# A minibinder for Anaerobutyricum ribonuclease H

The target is ribonuclease H from Anaerobutyricum, possibly a single domain of the protein. Enzymes of this family cleave the RNA strand of RNA–DNA hybrids. The site considered here combines helical surface with neighbouring loops and offers a mix of nonpolar, polar and charged side chains.

Target sequence: MEVHIYIGTDSKAPRVQPRKYGYVLACTLKGKLATKQGFKETTGTYNRATLEAITEAVARVVKPSEIHIHTENVLILTMLEENLDRWEQNGYVTTKGEPVANGDLWKQLKEKAGENLLLSEPGKHEYSMWIQEQLKRVTTNC

The binder is a helical minibinder of 69 residues, which at the outset has no reliably predicted position on the target.

Starting binder sequence: QSKEEEAWRLLKKMVKFMRKLRRQGGPPESLVRLNDEIFEENYEDAEEIIAVAKRFEKEYEAYIKELSQ

Co-folded model of the target and the binder:
């Protein structure tokens, strides 16, 4: 089954800070678009927030699927494509022997993905602006 | 911010260079170590990201120049 996950965050600042993230999970069922969404607050880096959003959305995929992950975060997508398999094999350690940053979430993502195929879709996407609008509304009384 | 935009622009450039090198038989160890440092570290400052990405680009350009000789 083909599934699309669209990620957005309220900030791309790399520092640890309070952040909001959101995702849209979309697929076509019997010719109709079906969507699910989630919005949360967290404290962490841009990379960690992106990875939290991806992991949470992947966990909601219940049927074996090709999962297209849409985000502007090129670092996360590159790690997914180029590093994750190596990290799984070596126990999530760097070339210096130290724990990989966000290794806990990378491990969870791999576990939650199971037999699903994860595919990278870099750049802005069709839900980018919609997610940004929704993130402004989540706290309502800011 | 313009610093955040520059940091992301430079990181995208680095990703493209590494992808190209991997397709062509693999990058040199020095570039692999620098790339791994960037992806394995939690840089929390856009200026730090800019600095390390510029260091990568400089080493990449030096490597490409050596190959053309």
């Amino acid at each position: 089954m083909e599934v699309h996950i669209y990620i957005g965050t309220d900030s791309k600042a790399p520092r640890v800070q309070p952040r909001k993230y959101g995702y849209v999970l979309a697929c076509t069922l019997k010719g109709k678009l079906a969507t699910k969404q989630g919005f949360k607050e967290t404290t962490g880096t841009y990379n960690r927030a992106t990875l939290e959003a991806i992991t949470e959305a992947v966990a909601r995929v219940v049927k074996p699927s090709e999962i297209h992950i849409h985000t502007e975060n090129v670092l996360i997508l590159t790690m997914l494509e180029e590093n994750l398999d190596r990290w799984e094999q070596n126990g999530y350690v760097t070339t210096k022997g130290e724990p990989v940053a966000n290794g806990d979430l990378w491990k969870q993502l791999k576990e939650k993905a199971g037999e699903n195929l994860l595919l990278s879709e870099p750049g802005k996407h069709e839900y980018s602006m919609w997610i940004q609008e929704q993130l402004k509304r989540v706290t309502t009384n800011c | 911010q313009s610093k955040e935009e520059e940091a992301w622009r430079l990181l995208k450039k680095m990703v493209k260079f590494m992808r190209k090198l991997r397709r062509q038989g693999g990058p040199p160890e020095s570039l692999v170590r620098l790339n791994d440092e960037i992806f394995e570290e939690n840089y929390e400052d856009a200026e730090e990201i800019i600095a390390v990405a510029k260091r990568f680009e400089k080493e990449y350009e030096a490597y490409i120049k050596e190959l053309s000789q």

All structures and outcomes here come from computer prediction, and none has been checked by experiment.

## The start of helix 1 and the far end of helix 2

The first mutant has aspartate in place of the binder's Tyr43, and it is predicted to bind more loosely than the starting design. The replacement trades an aromatic ring for a short acid in the loop after helix 2. Neither version docks convincingly, so the loss cannot be traced to a contact.

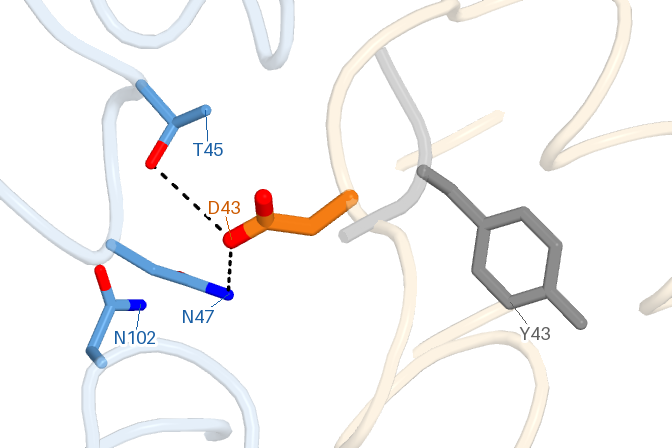
Aspartate in place of binder Tyr43, shown with target Thr45, Asn47 and Asn102; in the close-ups the old side chain is gray, the new one orange and the target's residues blue. Dashes in these pictures mark polar contacts in a single prediction; a bond that most other predictions lack is treated as absent in the text.

In the model, glutamine in place of Glu4 appears to leave the binder no better or worse at binding. This removes a charge near the start of helix 1 while keeping a polar side chain of similar size. The placement stays uncertain, and the starting design is kept.

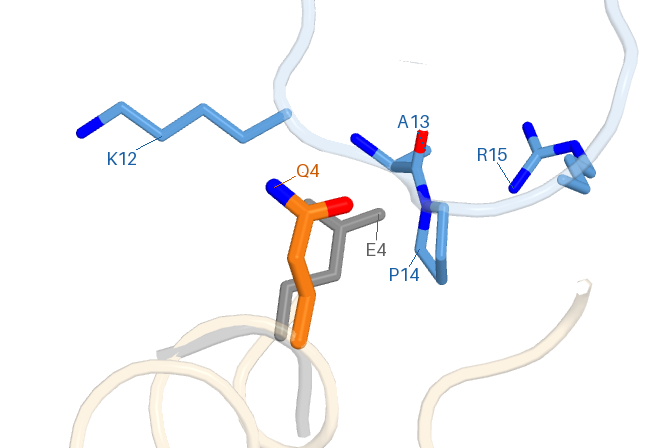
Glutamine in place of binder Glu4, with target Lys12, Ala13, Pro14 and Arg15.

Leucine in place of Glu40 is computed to weaken binding. This helix 2 position loses its ability to form salt bridges and side-chain hydrogen bonds, but with neither version reliably placed, no partner can be named.

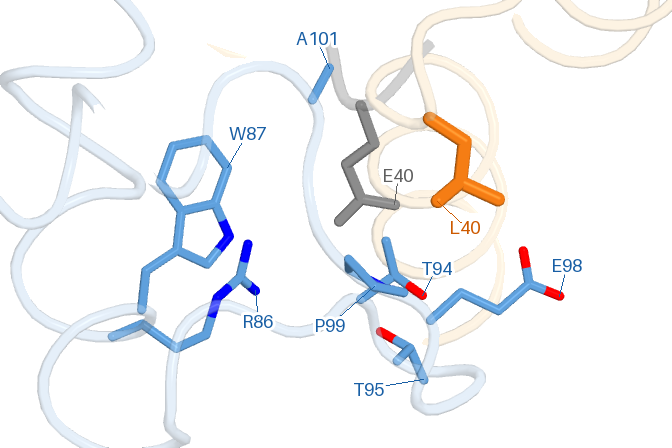
Leucine in place of binder Glu40, with target residues including Arg86, Trp87, Thr94 and Thr95.

For tryptophan in place of the neighbouring Phe39, the predicted outcome is a loss against the starting design. The larger ring system does not settle the binder on the target, and there are no dependable contacts to explain the drop.

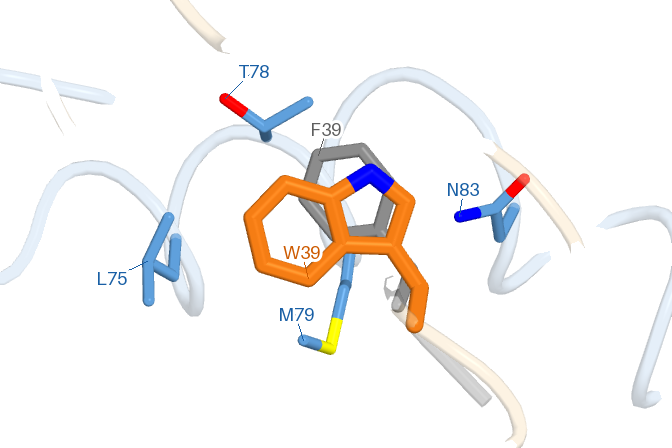
Tryptophan in place of binder Phe39, with target Leu75, Thr78, Met79 and Asn83.

A mutant with isoleucine in place of Glu4 is expected to bind more tightly than the starting design. The binder now takes a defined position, with Ile4 resting against target Lys12 and Ala13. A branched hydrocarbon suits alanine's methyl group and the nonpolar stem of lysine. Since glutamine made no difference, the benefit seems to come from adding nonpolar surface rather than just removing charge. This becomes the best design so far, and Ile4 is carried forward.

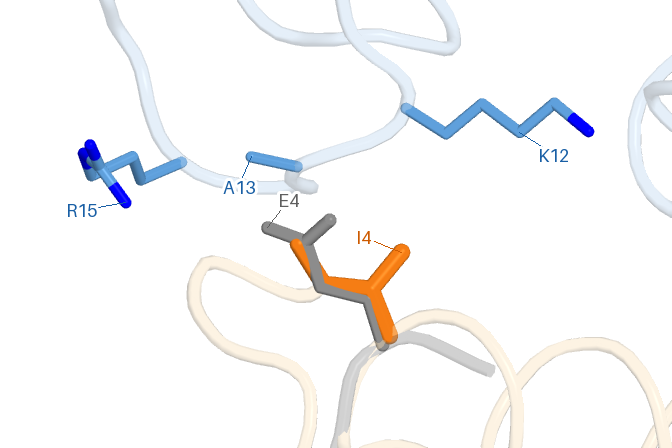
Isoleucine in place of binder Glu4, with target Lys12, Ala13 and Arg15.

## Around the target's Leu75 and Lys96

With Ile4 present, aspartate in place of Tyr43 appears in the model to make the binder far worse at binding. The tyrosine only grazes target Pro14, yet the mutant loses its defined position altogether. So light a contact hardly accounts for the effect; the ring may also support the binder's own loop, or the new charge may be unwelcome.

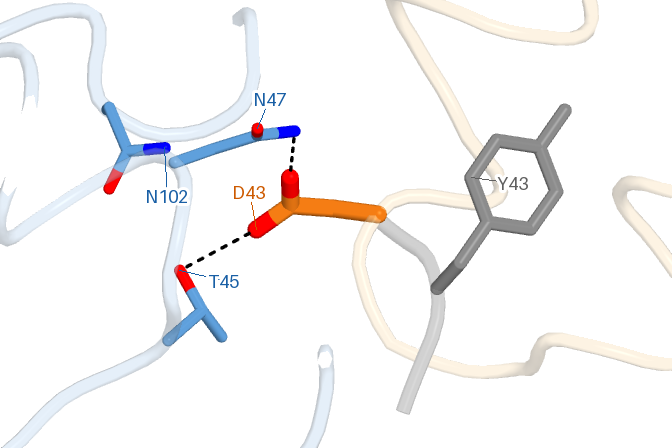
Aspartate in place of binder Tyr43, with target Thr45, Asn47 and Asn102.

Arginine in place of Leu11 gives much weaker computed binding. Leu11, on helix 1, lies against target Leu75, and with arginine the binder no longer docks reliably. A long, charged side chain is plausibly hard to accommodate against this nonpolar patch. Leucine stays.

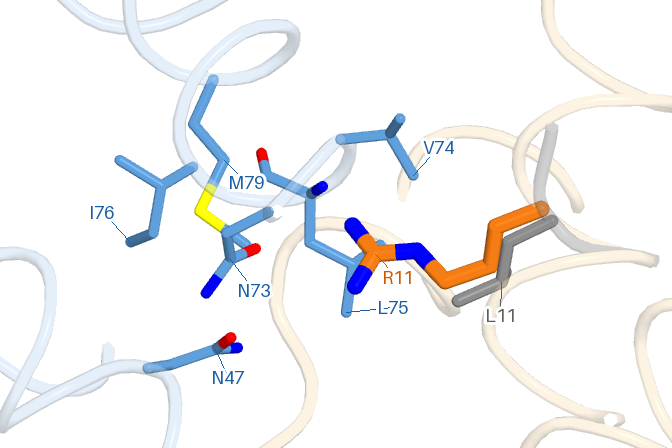
Arginine in place of binder Leu11, with the mutant laid onto the earlier design's pose near target Asn73, Val74, Leu75 and Met79.

With glutamine in place of Glu37, the predicted result against the best design so far is a wash. The glutamate, on helix 2, touches target Lys96, whereas glutamine finds no lasting partner. Meanwhile binder Ile38 gains contact with target Leu75. Either the changes offset each other or neither matters much, and the replacement is not kept.

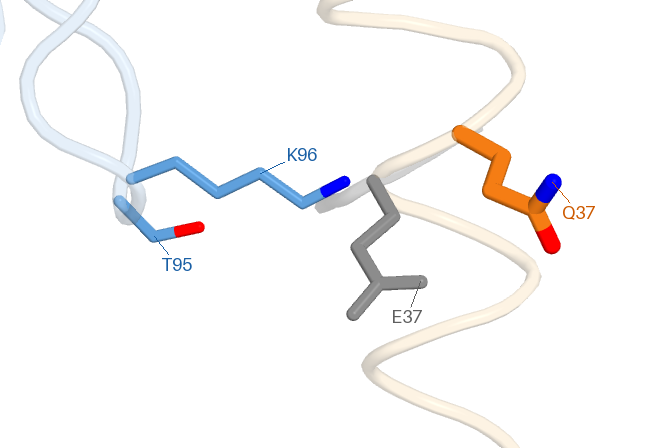
Glutamine in place of binder Glu37, with target Thr95 and Lys96.

## Along the two helix faces

The next mutant has aspartate in place of Arg33 and methionine in place of Asn35, and it is predicted to bind far more tightly than the best design so far. Both positions are on helix 2. Arg33 has no consistent target contact, while Asp33 meets target Lys96, where a negative charge should be more welcome than a positive one. Position 35 makes no lasting contact with the target as either residue.

The binder also shifts. Its Val15 reaches target Thr78, and its Asp36 touches Thr94 and hydrogen-bonds to the backbone of Thr95. In exchange, binder Trp8 stops packing against target Lys12, and Phe39 leaves Leu75 and Thr78. The charge reversal is an appealing explanation, but neither replacement is tested alone, so the credit belongs to the pair. Both are carried forward.

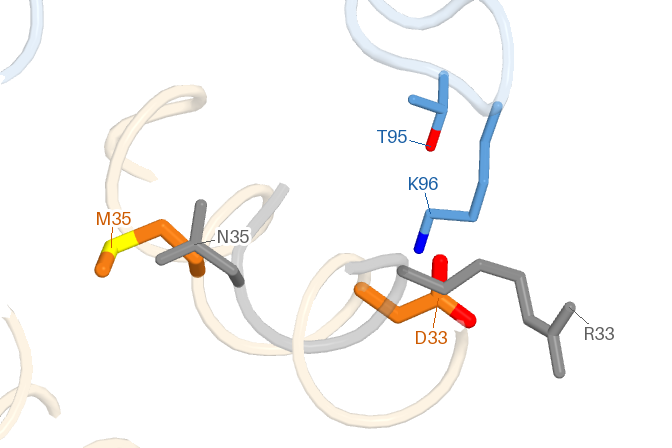
Aspartate in place of binder Arg33 and methionine in place of Asn35, with the old binder laid onto the new pose near target Thr95 and Lys96.

Glutamine in place of Arg22 leaves modelled binding about where it was. The arginine, on helix 1, forms a salt bridge with target Glu82, which glutamine only brushes. The hydrogen bond from binder Asp36 to the Thr95 backbone also disappears. Exposed salt bridges often contribute little because water competes for both charges, and that may apply here. Arg22 is retained.

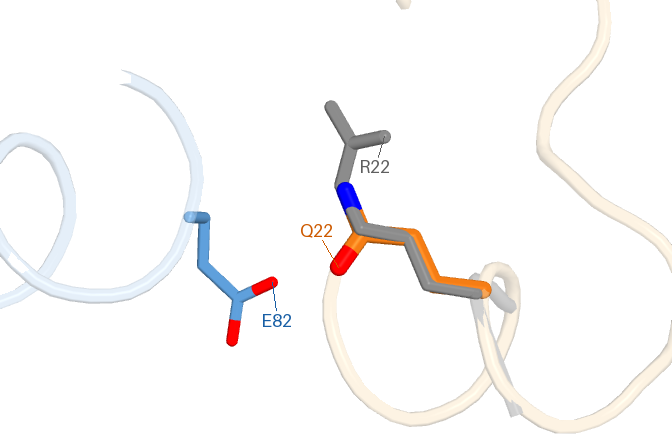
Glutamine in place of binder Arg22, with target Glu82.

Tighter binding is computed for alanine in place of Leu11. Where leucine presses on target Leu75, alanine makes only glancing contact with Val74 and Leu75. However, binder Phe39 returns to Leu75 and Thr78, and Asp36 gains a salt bridge with target Arg86. Some contacts are given up: binder Trp8 with Asn73, Val15 with Thr78, and Asp36 with Thr94.

A small side chain at position 11 may let helix 2 seat better against the target, which would also fit the poor result for bulky arginine. This mutant becomes the best design so far, carrying Ile4, Ala11, Asp33 and Met35.

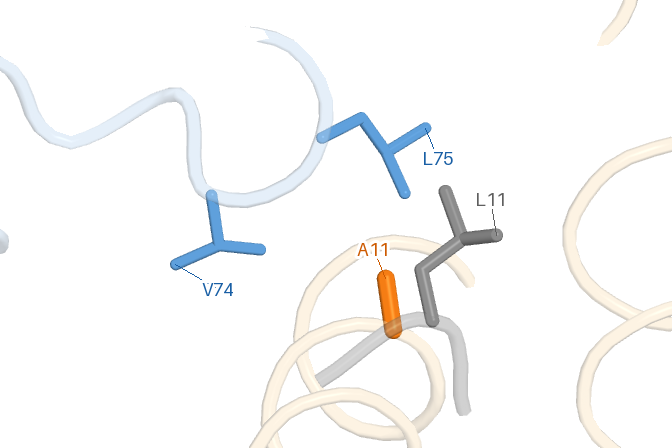
Alanine in place of binder Leu11, with target Val74 and Leu75.

## Phe39, Tyr43 and the nonpolar patch

In this new setting, aspartate in place of Tyr43 is expected to make binding much looser. The tyrosine now lies against target Leu75, and the mutant has no dependable placement. Aspartate cannot cover a leucine as an aromatic ring can, and its charge is costly to shield from water. Because it also fared poorly before this contact appeared, packing on Leu75 is probably only part of the reason.

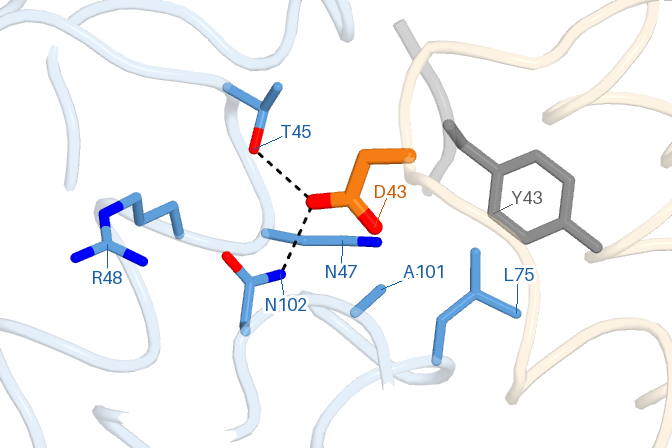
Aspartate in place of binder Tyr43, with target residues including Thr45, Asn47, Arg48 and Leu75.

Methionine in place of Ile4, together with alanine in place of Phe39, appears in the model to leave the binder far worse at binding. Met4 keeps the contacts with target Lys12 and Ala13 and adds Pro14. Phe39 covers target Leu75, Thr78 and Met79, whereas Ala39, in a shifted binder, touches Trp87 and forms a backbone-to-backbone hydrogen bond with Ala101.

Binder Val15, Asp36 and Ile38 pick up contacts with Thr78, Thr94 and Leu75 respectively, but Glu40 loses its salt bridge with target Arg86 and its hydrogen bonds to Thr95. Removal of the ring looks the likelier cause, although the two replacements are not separated. Neither is kept.

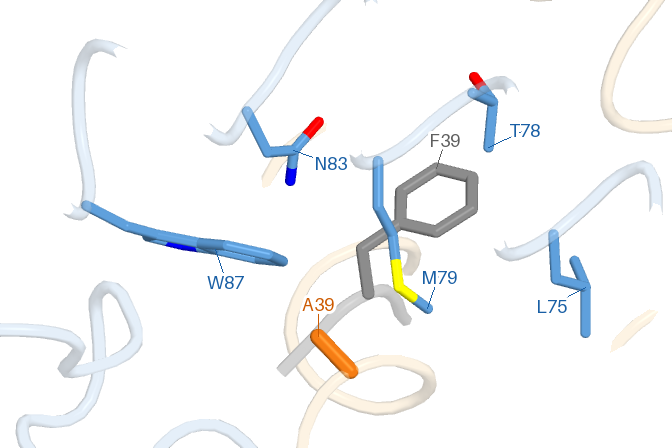
Alanine in place of binder Phe39, with target Leu75, Thr78, Met79, Asn83 and Trp87.

For aspartate in place of Tyr43 combined with methionine in place of Ile64, the computed binding is much weaker. The ring's contact with target Leu75 is gone, and the binder cannot be placed with confidence. Ile64, on helix 3, has no regular target contact to lose. Asp43 alone already causes a large drop, so this mutant says little about Met64.

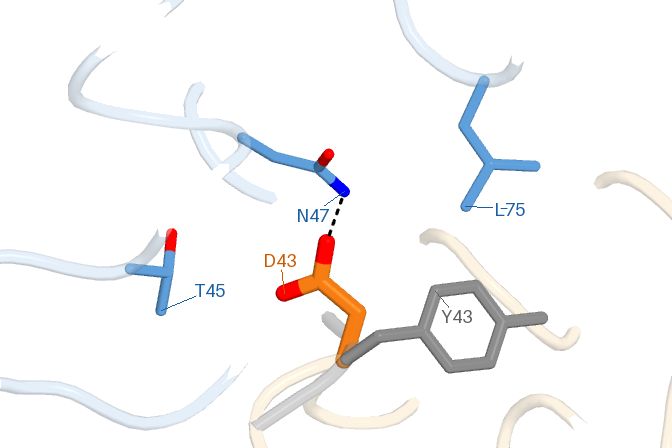
Aspartate in place of binder Tyr43, with target Thr45, Asn47 and Leu75.

## Helix 1 and the loop after helix 2

The predicted outcome for leucine in place of Val15 is a large loss relative to the best design so far. Valine, on helix 1, rests against target Val74. Leucine keeps that contact and reaches Leu75 and Thr78 too, while binder Asp36 gains contact with Thr95. These contacts do not explain the result. The larger side chain may crowd a closely fitted surface, so touching more of the target need not mean fitting it better.

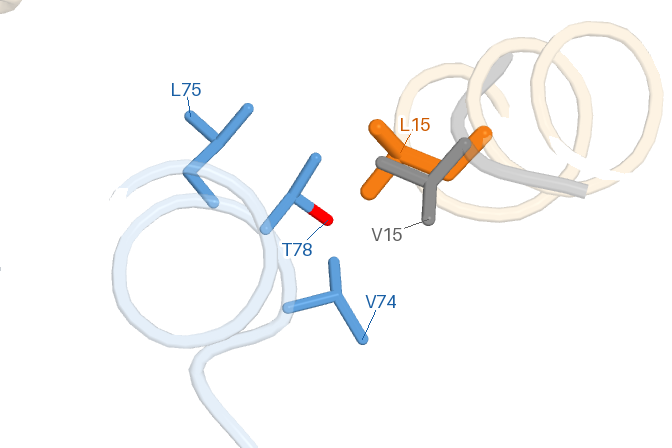
Leucine in place of binder Val15, with target Val74, Leu75 and Thr78.

A mutant with alanine in place of Trp8 is predicted to bind far more loosely. This helix 1 tryptophan spans target Tyr46, Val74 and Leu75 and hydrogen-bonds to the backbone of target Lys12. Its indole ring offers both a broad nonpolar face and a hydrogen-bond donor, and alanine holds none of these contacts.

The effects spread: binder Tyr43 leaves Leu75, and Glu40 loses its salt bridge with Arg86 and a hydrogen bond to Thr95. Binder Ala11 settles against Leu75, evidently without making up the difference. Trp8 therefore seems to help position the whole interface.

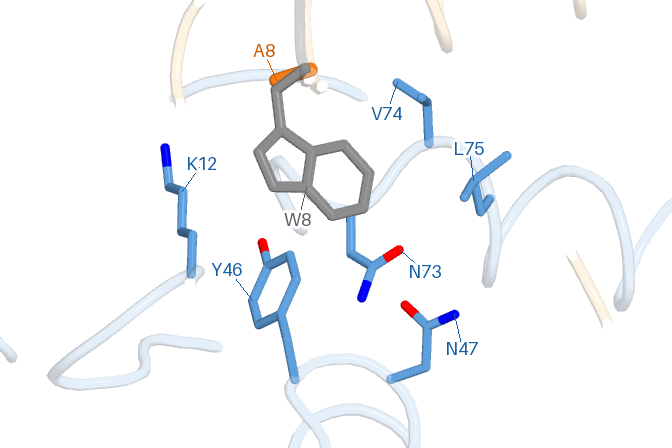
Alanine in place of binder Trp8, with target residues including Lys12, Tyr46, Val74 and Leu75.

In the model, glutamine in place of Ile4 makes the binder far worse at binding. Isoleucine sits against target Lys12 and Ala13, and without it the docking becomes uncertain again. This agrees with the earlier results at position 4, where neither polar side chain supported a defined placement.

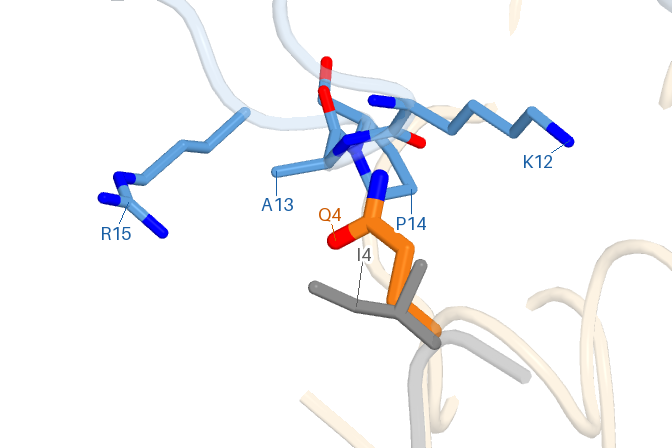
Glutamine in place of binder Ile4, with the mutant laid onto the earlier design's pose near target Lys12, Ala13, Pro14 and Arg15.

Much weaker binding is computed for leucine in place of Phe39 together with proline in place of Tyr43. Both original rings contact target Leu75, with Phe39 also covering Thr78 and Met79, and the mutant finds no reliable position. Leucine offers less flat surface, and proline may reshape the loop, but their separate effects are unknown.

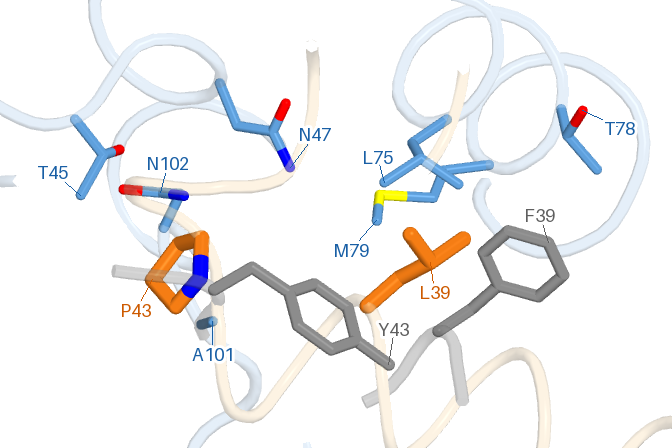
Leucine in place of binder Phe39 and proline in place of Tyr43, with the mutant laid onto the earlier design's pose near target residues including Asn47, Leu75, Thr78 and Met79.

## The interface as a whole

The best design overall has isoleucine in place of Glu4, alanine in place of Leu11, aspartate in place of Arg33 and methionine in place of Asn35. It is predicted to bind far better than the starting design, and its interface is modelled with confidence.

Final binder sequence: QSKIEEAWRLAKKMVKFMRKLRRQGGPPESLVDLMDEIFEENYEDAEEIIAVAKRFEKEYEAYIKELSQ

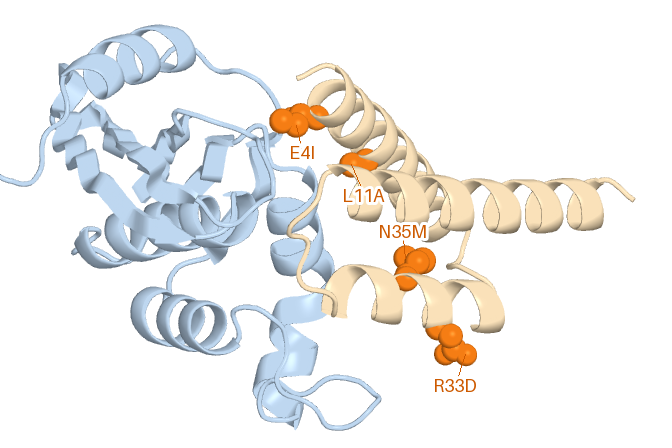
The whole final complex, with the target pale blue, the binder pale orange and the side chains that differ from the start shown as orange spheres.

The predictions favor aromatic cover for the target's nonpolar patch around Val74, Leu75 and Met79. Binder Trp8, Phe39 and Tyr43 all meet Leu75, and Trp8 also bonds to the target's Lys12 backbone. The evidence is clearest for Trp8 and Tyr43, since the smaller substitutes for Phe39 appear only alongside other replacements. Nearby, the model prefers small side chains, with alanine at binder position 11 and valine at 15. Position 4 calls for a nonpolar residue such as isoleucine against target Lys12 and Ala13.

On helix 2, the predictions favor acids facing the target. Binder Asp36 and Glu40 pair with Arg86, and Glu40 also hydrogen-bonds to Thr95. Asp33 and Met35 are supported as a pair, though neither is among the final design's steady contacts. Binder Arg22, which pairs with target Glu82, and Glu37 each tolerate glutamine where tested. The remaining contacts are untested: binder Lys12 on target Val74, Asn42 on Ala101, Glu44 on Val16 and Thr45, and Ala46 and Ile49 on Pro14.

The predictions argue against glutamate or glutamine at binder position 4, alanine at 8, arginine at 11, leucine at 15 and aspartate at 43. More tentatively, because they are tested only before the binder has a defined position, tryptophan at 39 and leucine at 40 are also best avoided.